The site on this bacterial phage XkdN-like protein posed a mixed chemical problem: a nanobody had to cover hydrophobic side chains on helices while accommodating the charged residues and loop backbone around them.

Target: MLFEDEKDYIMRMVKEMVRVFFSLMLGKKYVSVELEDKNKYKVSGKPLKELLIMADNGEINEAENVVLSDIDYSNKNEVAAAALFYQYLSEKNDDFLMENNYSKEEVLDGIKQIIEKSGYSDLANIDGIL

Starting nanobody: QVQLVESGGGSVQAGGSLRLSCAASGNISSIYLYGWFRQGPGKEREGVASIVASDGSTYYTDSVKGRFTISQDNAKNTIYLQMNSLKPEDTAMYFCAGIPNSDPPGEKDDEGDYWGRGTQVTVSS

Computed backbone of the complex, before any changes:
């Protein structure tokens, strides 16, 4: 990513945050959201797959509210599911997000919150690393 | 491929220090990030500290920040974890891991993570 506009910057930052987060917390090689087995992830009592479908249907704020409603931050699968949810949103077109009353800045704020509450506050300040 | 060998574990009283070493060999140019992980009795394995191989950036879990320091010696291909102010809660098997670069554009995941066998750290109260 040698040349990027502001949109690509946020997506790249979120991707790297998730990559480092998976590596540090989970000991897992990161792969794209499309390649992860979405059926093995749940957060706040809901399968990740259902939350991604809600987001695809334009219910982005509603899906986010469900994700954030009851996360068990000691449960790595729940934290991973939340991180994958934000990675998924970061890959959406800005126009799609804005039409549904959301933004890529909110994606970045969301992933920073997940990482910080998981006990990895260093990664919440990744802005200066990329 | 990549071999990781931990050493430096042992028993220490609370407040003490230990330094763990992880000697890396083989095709280590593929490693994006080295990490120290630990698994306590009856617990899942958790990340402790990591270092990005290319630029030396470090990350810590909040519970060890300020007490533990991860570093690397590129001449020896060795990753260190300096553990100060140890607490009984730090008692665990400590593992070194190497996480390969997972995501060149268009490439599928075709290489697993590398793990050492672990070294035991026991902190008595």
């Amino acid at each position: 990513m040698l040349f990027e506009d502001e949109k690509d910057y946020i997506m790249r930052m979120v991707k790297e945050m998730v990559r480092v987060f998976f590596s540090l917390m989970l000991g897992k090689k990161y792969v794209s959201v499309e390649l992860e087995d979405k059926n093995k992830y749940k957060v706040s009592g809901k399968p990740l797959k259902e939350l991604l479908i809600m987001a695809d249907n334009g219910e982005i704020n509603e899906a986010e509210n469900v994700v954030l409603s009851d996360i068990d931050y000691s449960n790595k699968n729940e934290v991973a599911a939340a991180a994958l949810f934000y990675q998924y949103l970061s890959e959406k077109n800005d126009d799609f997000l804005m039409e549904n009353n959301y933004s890529k800045e909110e994606v970045l704020d969301g992933i920073k919150q997940i990482i910080e509450k998981s006990g990895y506050s260093d990664l919440a300040n990744i802005d200066g690393i990329l | 491929q990549v071999q990781l060998v931990e050493s430096g574990g042992g028993s220490v009283q609370a407040g003490g220090s230990l330094r763990l070493s992880c000697a890396a060999s083989g095709n280590i140019s593929s490693i994006y990030l080295y990490g120290w992980f630990r698994q306590g009795p009856g617990k899942e394995r958790e990340g402790v500290a990591s270092i990005v191989a290319s630029d030396g950036s470090t990350y810590y879990t909040d519970s060890v920040k300020g007490r533990f320091t991860i570093s690397q010696d590129n001449a020896k291909n060795t990753i260190y974890l300096q553990m100060n102010s140890l607490k009984p809660e730090d008692t665990a098997m400590y593992f070194c891991a190497g996480i390969p670069n997972s995501d060149p554009p268009g490439e599928k995941d075709d290489e697993g993570d590398y793990w050492g066998r672990g070294t035991q750290v026991t902190v008595s109260s």

Structures and outcomes alike came from computation, not from an assay. Numbering is sequential along each chain rather than by an antibody scheme. Each trial was compared with the parent sequence, meaning the best design up to that point, and only improvements were carried forward.

The first trial, E111G, replaced a CDR3 glutamate whose backbone hydrogen-bonded to target Lys29. Basically, it pushed predicted binding upward, and it was kept. Gly111 made no steady contact, but binder Ile99 now lay against Lys29, so a more flexible loop may have settled better.

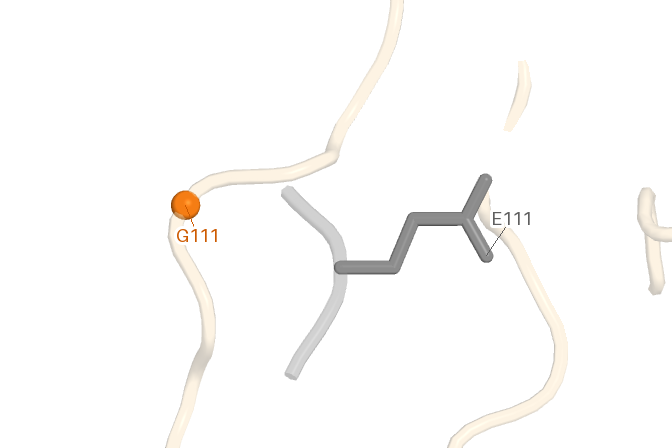
E111G, with the old side chain gray and the new orange; target residues, otherwise blue, are too distant to appear. Dashes in these pictures mark polar contacts in a single prediction; the text goes by what most predictions agree on, which may be fewer bonds.

I99G, N101Y and S102V came next. Ile99 had touched target Ser23, Gly27 and Lys29, Asn101 had hydrogen-bonded to Arg19, and Ser102 had rested on Lys29. Judged against the parent sequence, predicted binding was greatly diminished. The binder could not be placed reliably, leaving the cause unresolved.

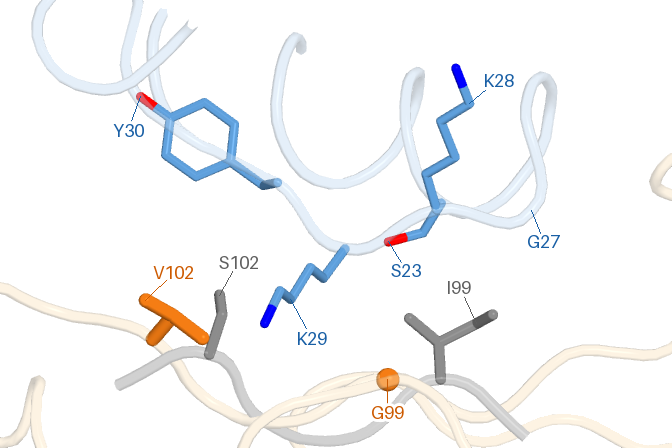
I99G and S102V beside target Ser23 and Gly27 through Tyr30.

D113W replaced a CDR3 aspartate that grazed target Gly27, Lys28 and Lys29. Its predicted affinity trailed far behind the parent's. No dependable pose emerged; perhaps an indole was too bulky beside that target loop.

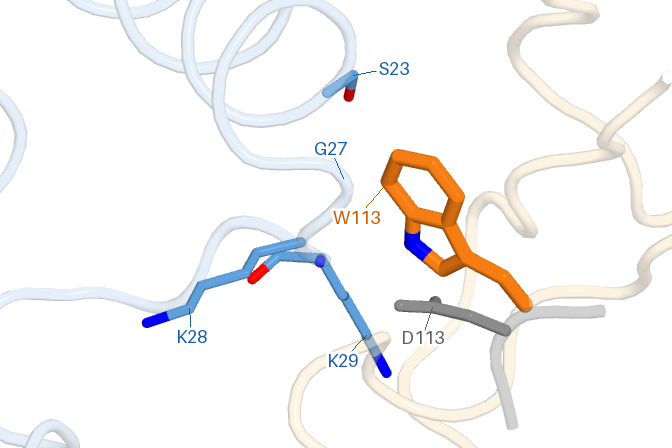
D113W with target Ser23, Gly27, Lys28 and Lys29.

N101D, K108Y and D109R redistributed charge in CDR3, where Asn101 bonded to target Arg19, Lys108 brushed Val31, and Asp109 had no stable partner. The variant's modelled binding was judged equivalent. Asp101 formed a salt bridge with Arg19, while the other two made only glancing contacts. Exposed salt bridges often barely repay the cost of shedding water, which may have applied here.

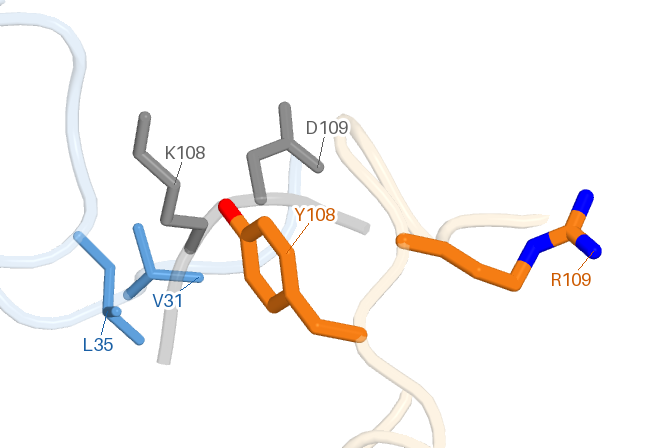
K108Y and D109R with target Val31 and Leu35.

L33F in CDR1 was combined with S57W and Y59P in CDR2. Leu33 had touched target Ser23, Ser57 nothing consistently, and Tyr59 Val20 and Leu123. With these mutations the predicted hold tightened, and all three were kept. Phe33 covered target Val20, Ser23 and Leu24, Trp57 spanned Val20, Leu123, Ile126 and Ile129, and Pro59 retained Leu123. Binder Tyr32 also gained hydrogen bonds to Ser23 and the Arg19 backbone. Burying the hydrophobic patch under large rings probably helped, though no single mutation could be credited.

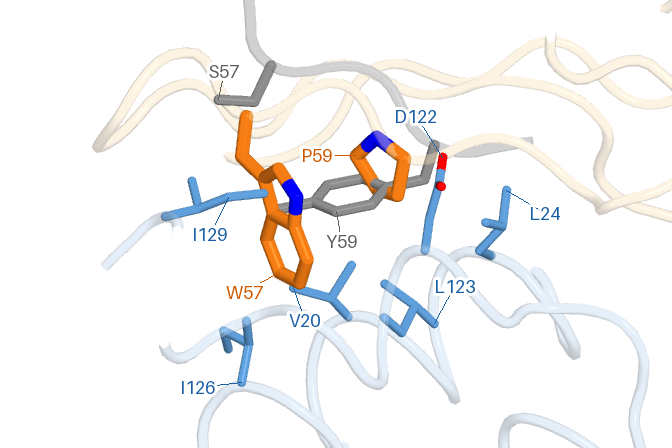
Y59P and S57W with target Val20, Leu24, Leu123, Ile126 and Ile129.

Y32W then replaced that CDR1 tyrosine, which also leaned on target Arg19. Basically, it sent predicted binding sharply downward. Trp32 lay against Arg19 and Val20 without either hydrogen bond, and binder Val52 and Trp57 lost contact with Val20. Either the missing bonds or the disturbed packing could have mattered.

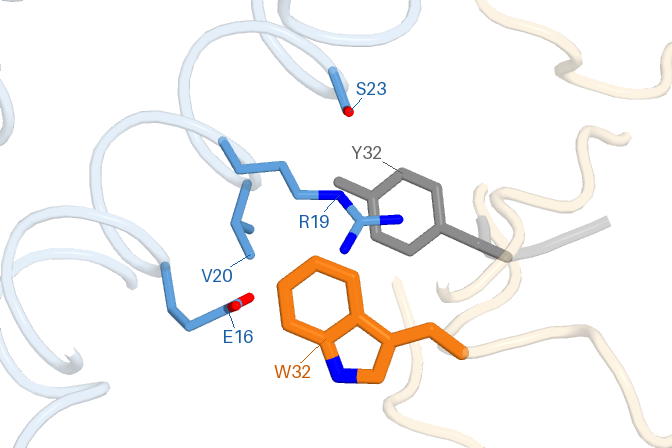
Y32W with target Glu16, Arg19, Val20 and Ser23.

D110G removed a CDR3 side chain with no lasting target contact. Against the parent sequence, it conferred essentially no change in computed binding. Gly110 was equally uninvolved, consistent with a position outside the interface.

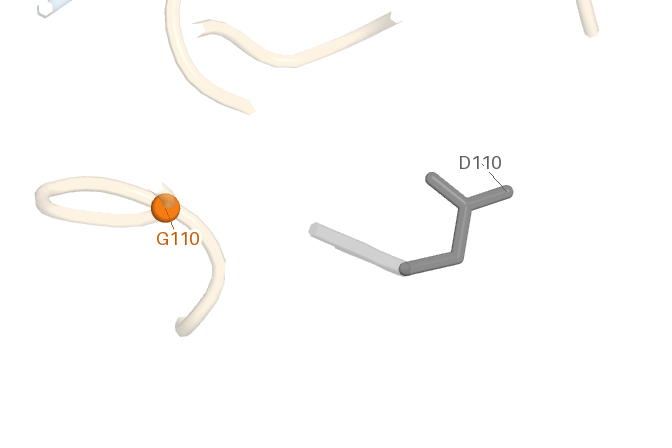
D110G, with no target residue near enough to draw.

Y32D, F33L and W57S exchanged three aromatics: Tyr32, bonded to target Arg19 and Ser23, and Phe33 and Trp57 on the hydrophobic patch. Expected affinity fell far short of the parent's. Asp32 made a salt bridge with Arg19, but Leu33 kept only Val20 and Ser57 only Ile126, while binder Ile99 left the target loop. The new charge pair apparently could not replace so much packing.

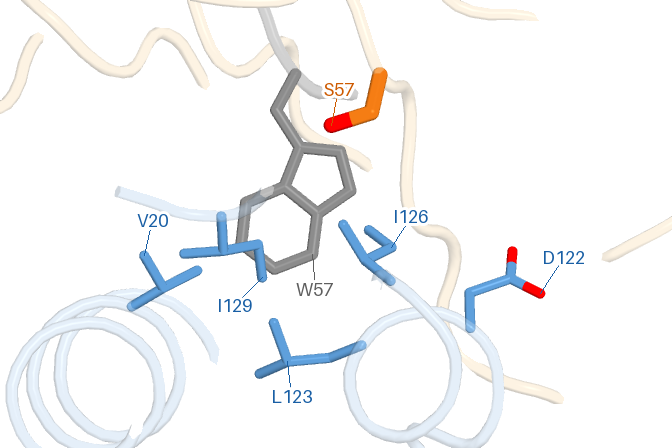
W57S with target Val20, Asp122, Leu123, Ile126 and Ile129.

W57S and P59Y restored the original CDR2, alongside G112P in CDR3. Trp57 had spanned the patch, Pro59 had touched target Leu123, and Gly112 had skimmed Lys29. Modelled binding was judged much worse. The pose shifted, Ser57 and Pro112 had no steady partners, and binder Tyr32 lost its hydrogen bonds. Tyr59 reached target Asp122, Leu123 and Ile126, seemingly too little to compensate.

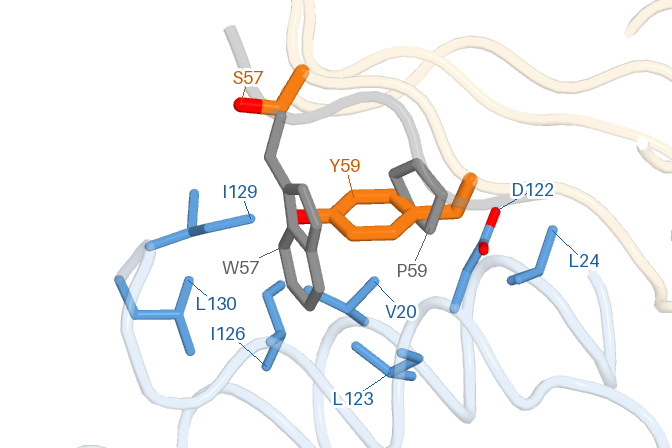
P59Y and W57S amid target Val20, Leu24, Asp122, Leu123 and Ile126.

P100L, S102R and D103G altered CDR3, where Pro100 rested on target Lys29, Ser102 grazed Tyr30, and Asp103 had no steady contact. The predicted hold loosened greatly. Leu100 lost the contact, Gly103 only brushed Arg19, and Arg102 pressed its positive charge close to Lys29. Repulsion plausibly contributed, as did the loss of binder Tyr32's hydrogen bonds.

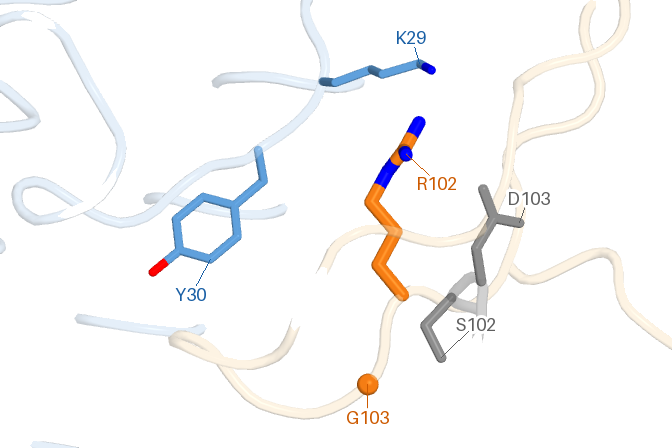
S102R and D103G with target Lys29 and Tyr30.

F33L, W57I and P59Y changed the residues covering target Val20, Leu24, Leu123 and their neighbours. Basically, they drove predicted binding far down. In a shifted pose, Tyr59 spread over the patch, but Leu33 scarcely reached Ser23 and Ile57 made no steady contact. Hydrophobicity alone seemed insufficient without the size and shape of the rings.

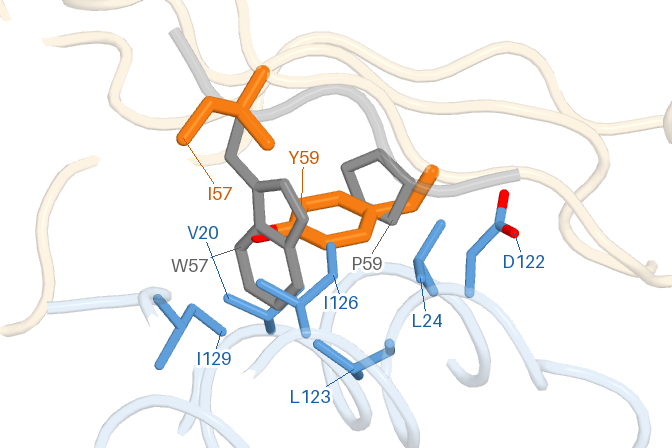
P59Y and W57I with target Val20, Leu24, Leu123, Ile126 and Ile129.

Y32W and G112P were then combined with D55L in CDR2. Tyr32 had bonded to target Arg19 and Ser23, Gly112 had skimmed Lys29, and Asp55 had sat near the likewise negative Glu16. Judged against the parent sequence, the set improved predicted binding and was kept. Leu55 contacted target Ile129 and Leu130, Trp32 met Arg19 and Val20, Pro112 touched Gly27, and binder Asp113 gained a salt bridge to Lys29. Trading repulsion for hydrophobic contact at position 55 was a plausible explanation, but was not isolated. Since Y32W had done badly alone, its cost was either outweighed or dependent on context.

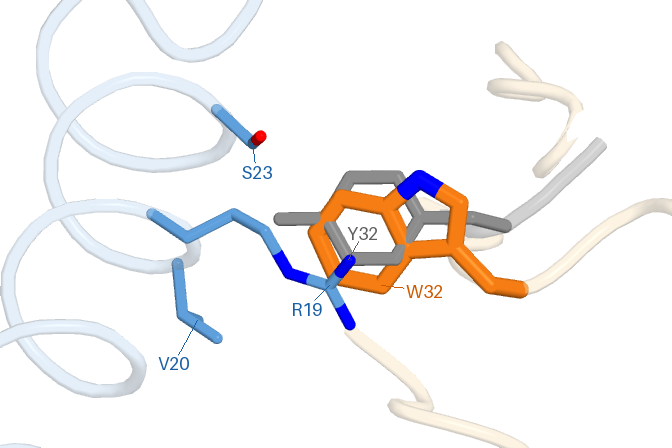
Y32W with target Arg19, Val20 and Ser23.

F33I replaced the ring lying on target Ser23 and Leu24. Its computed affinity trailed the parent's by a wide margin. Ile33 touched Val20 instead, while binder Leu55 lost Ile129 and binder Trp57 lost Val20. This single mutation suggested that phenylalanine both filled its own site and supported CDR2 packing.

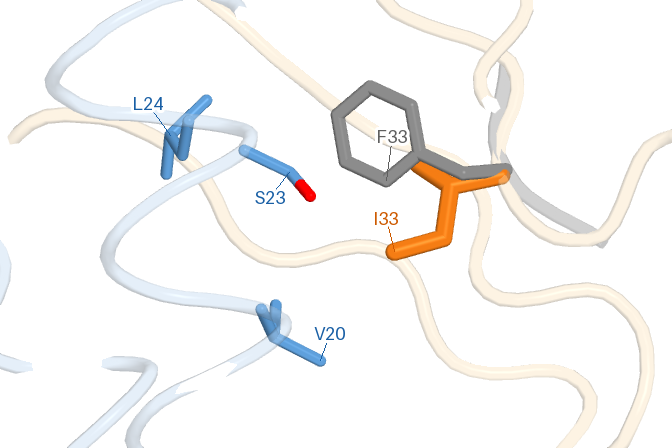
F33I with target Val20, Ser23 and Leu24.

L55M changed the leucine contacting target Ile129 and Leu130. Predicted binding was judged about equal, so leucine stayed. Met55 touched Glu16 and Leu130, suggesting that either uncharged, hydrophobic side chain could serve.

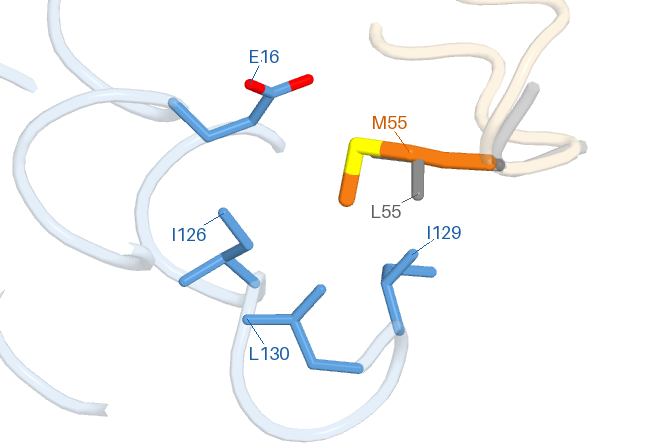
L55M with target Glu16, Ile126, Ile129 and Leu130.

P105S replaced a CDR3 proline resting on target Tyr30. With it, the modelled hold tightened, and it joined the parent sequence. Ser105 had no steady contact. Elsewhere, binder Asp62 and Trp115 gained packing against Ser121 and Gly27 respectively, while binder Asp113 lost its salt bridge. These exchanges did not clearly explain the gain.

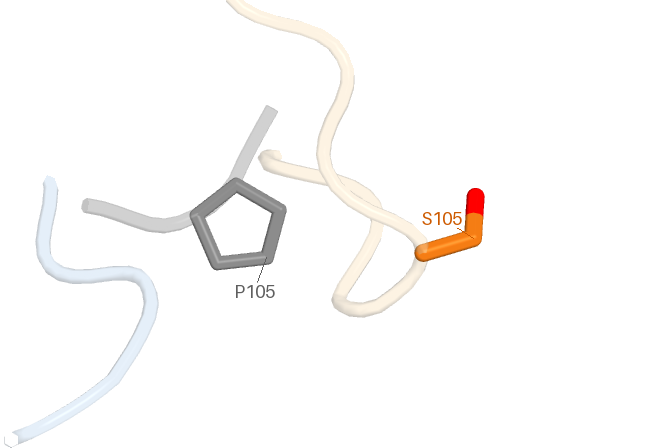
P105S, with no target residue within drawing range.

S102A removed the hydroxyl from a serine lightly touching target Arg19, Lys29, Tyr30 and Val31. Basically, it pushed expected binding steeply downward. Ala102 only grazed Arg19, binder Asn101 lost its hydrogen bond to that arginine, and binder Ile99 left Ser23. The serine may have helped to shape CDR3.

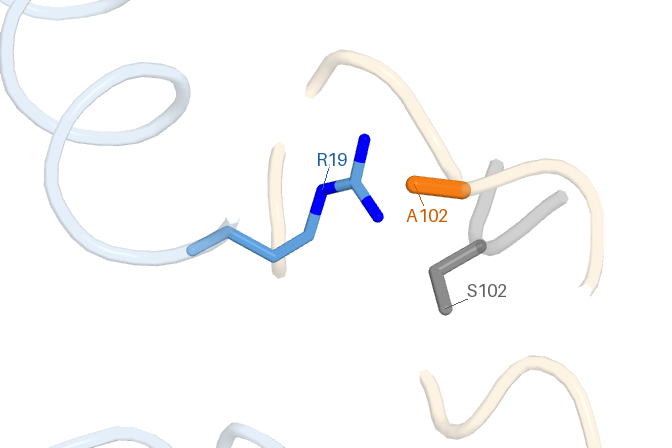
S102A beside target Arg19.

F33L, L55S and S102D changed that same serine, along with Phe33 on target Ser23 and Leu24, and Leu55 on Ile129 and Leu130. Relative to the parent sequence, predicted binding was much diminished. Leu33 touched only Val20, Ser55 hardly reached Ile129, and Asp102 kept the light contacts. Lost hydrophobic packing was a likely cause, though position 102 may have contributed.

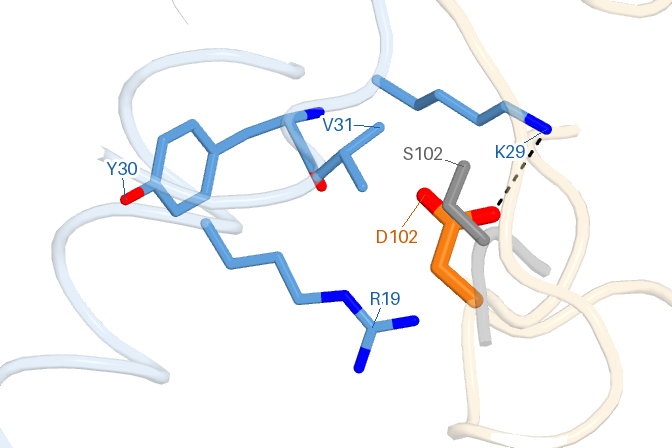
S102D with target Arg19, Lys29, Tyr30 and Val31.

S50N, T58Y and P59V altered CDR2, where Ser50 brushed target Leu24, Thr58 brushed Asp122, and Pro59 sat against Leu24 and Leu123. Predicted affinity trailed the parent's. Asn50 made fuller contact with Leu24, the other two kept their partners, and binder Ile99 lost Ser23. A polar amide against leucine may have been unfavorable, but the contacts gave no clear answer.

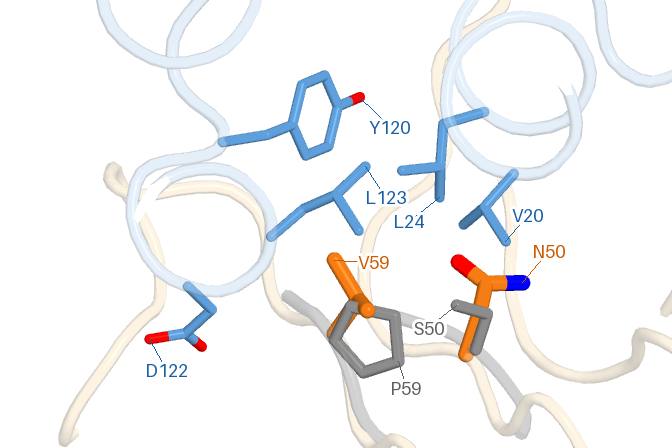
P59V and S50N with target Val20, Leu24, Tyr120, Asp122 and Leu123.

The best design therefore carried Y32W, L33F, D55L, S57W, Y59P, P105S, E111G and G112P. It was predicted to bind far better than the starting nanobody, with a confidently modelled interface.

Final sequence: QVQLVESGGGSVQAGGSLRLSCAASGNISSIWFYGWFRQGPGKEREGVASIVASLGWTPYTDSVKGRFTISQDNAKNTIYLQMNSLKPEDTAMYFCAGIPNSDPSGEKDDGPDYWGRGTQVTVSS

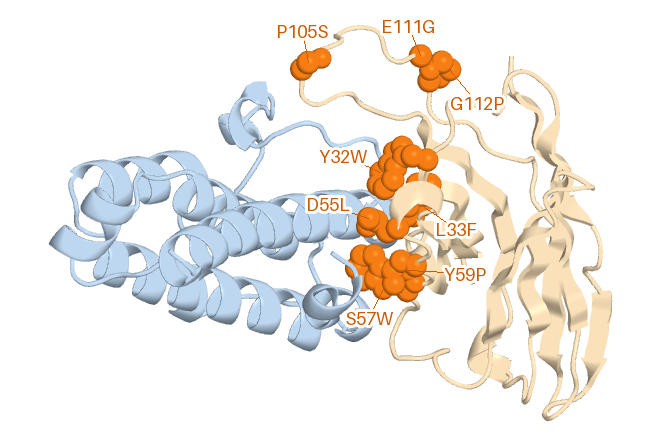
The final complex, with the target pale blue, the binder pale orange and the mutated side chains as orange spheres.

Overall, the predictions favored broad hydrophobic coverage of target Val20, Leu24, Leu123, Ile126, Ile129 and Leu130. On the binder, that meant phenylalanine at 33, tryptophan at 57 paired with proline at 59, and leucine or methionine at 55. The case for Phe33 was the most direct, since 57 and 59 only changed in groups. Position 32 stayed aromatic beside target Arg19, although tryptophan was favored only in combination. In CDR3, the predictions favored keeping Ser102 and Asp113 and adopting Ser105 and Gly111, with Ile99 and Asn101 supplying contacts. Binder framework residues Tyr60, Thr61, Asp62 and Lys65 made polar contacts along target Gly119 to Asp122, but were never varied.

The changes to avoid, by these predictions, were smaller side chains at 33 or 57, tryptophan at 113, and replacement of Ser102, whether by alanine or, less certainly, by a charged residue near target Lys29.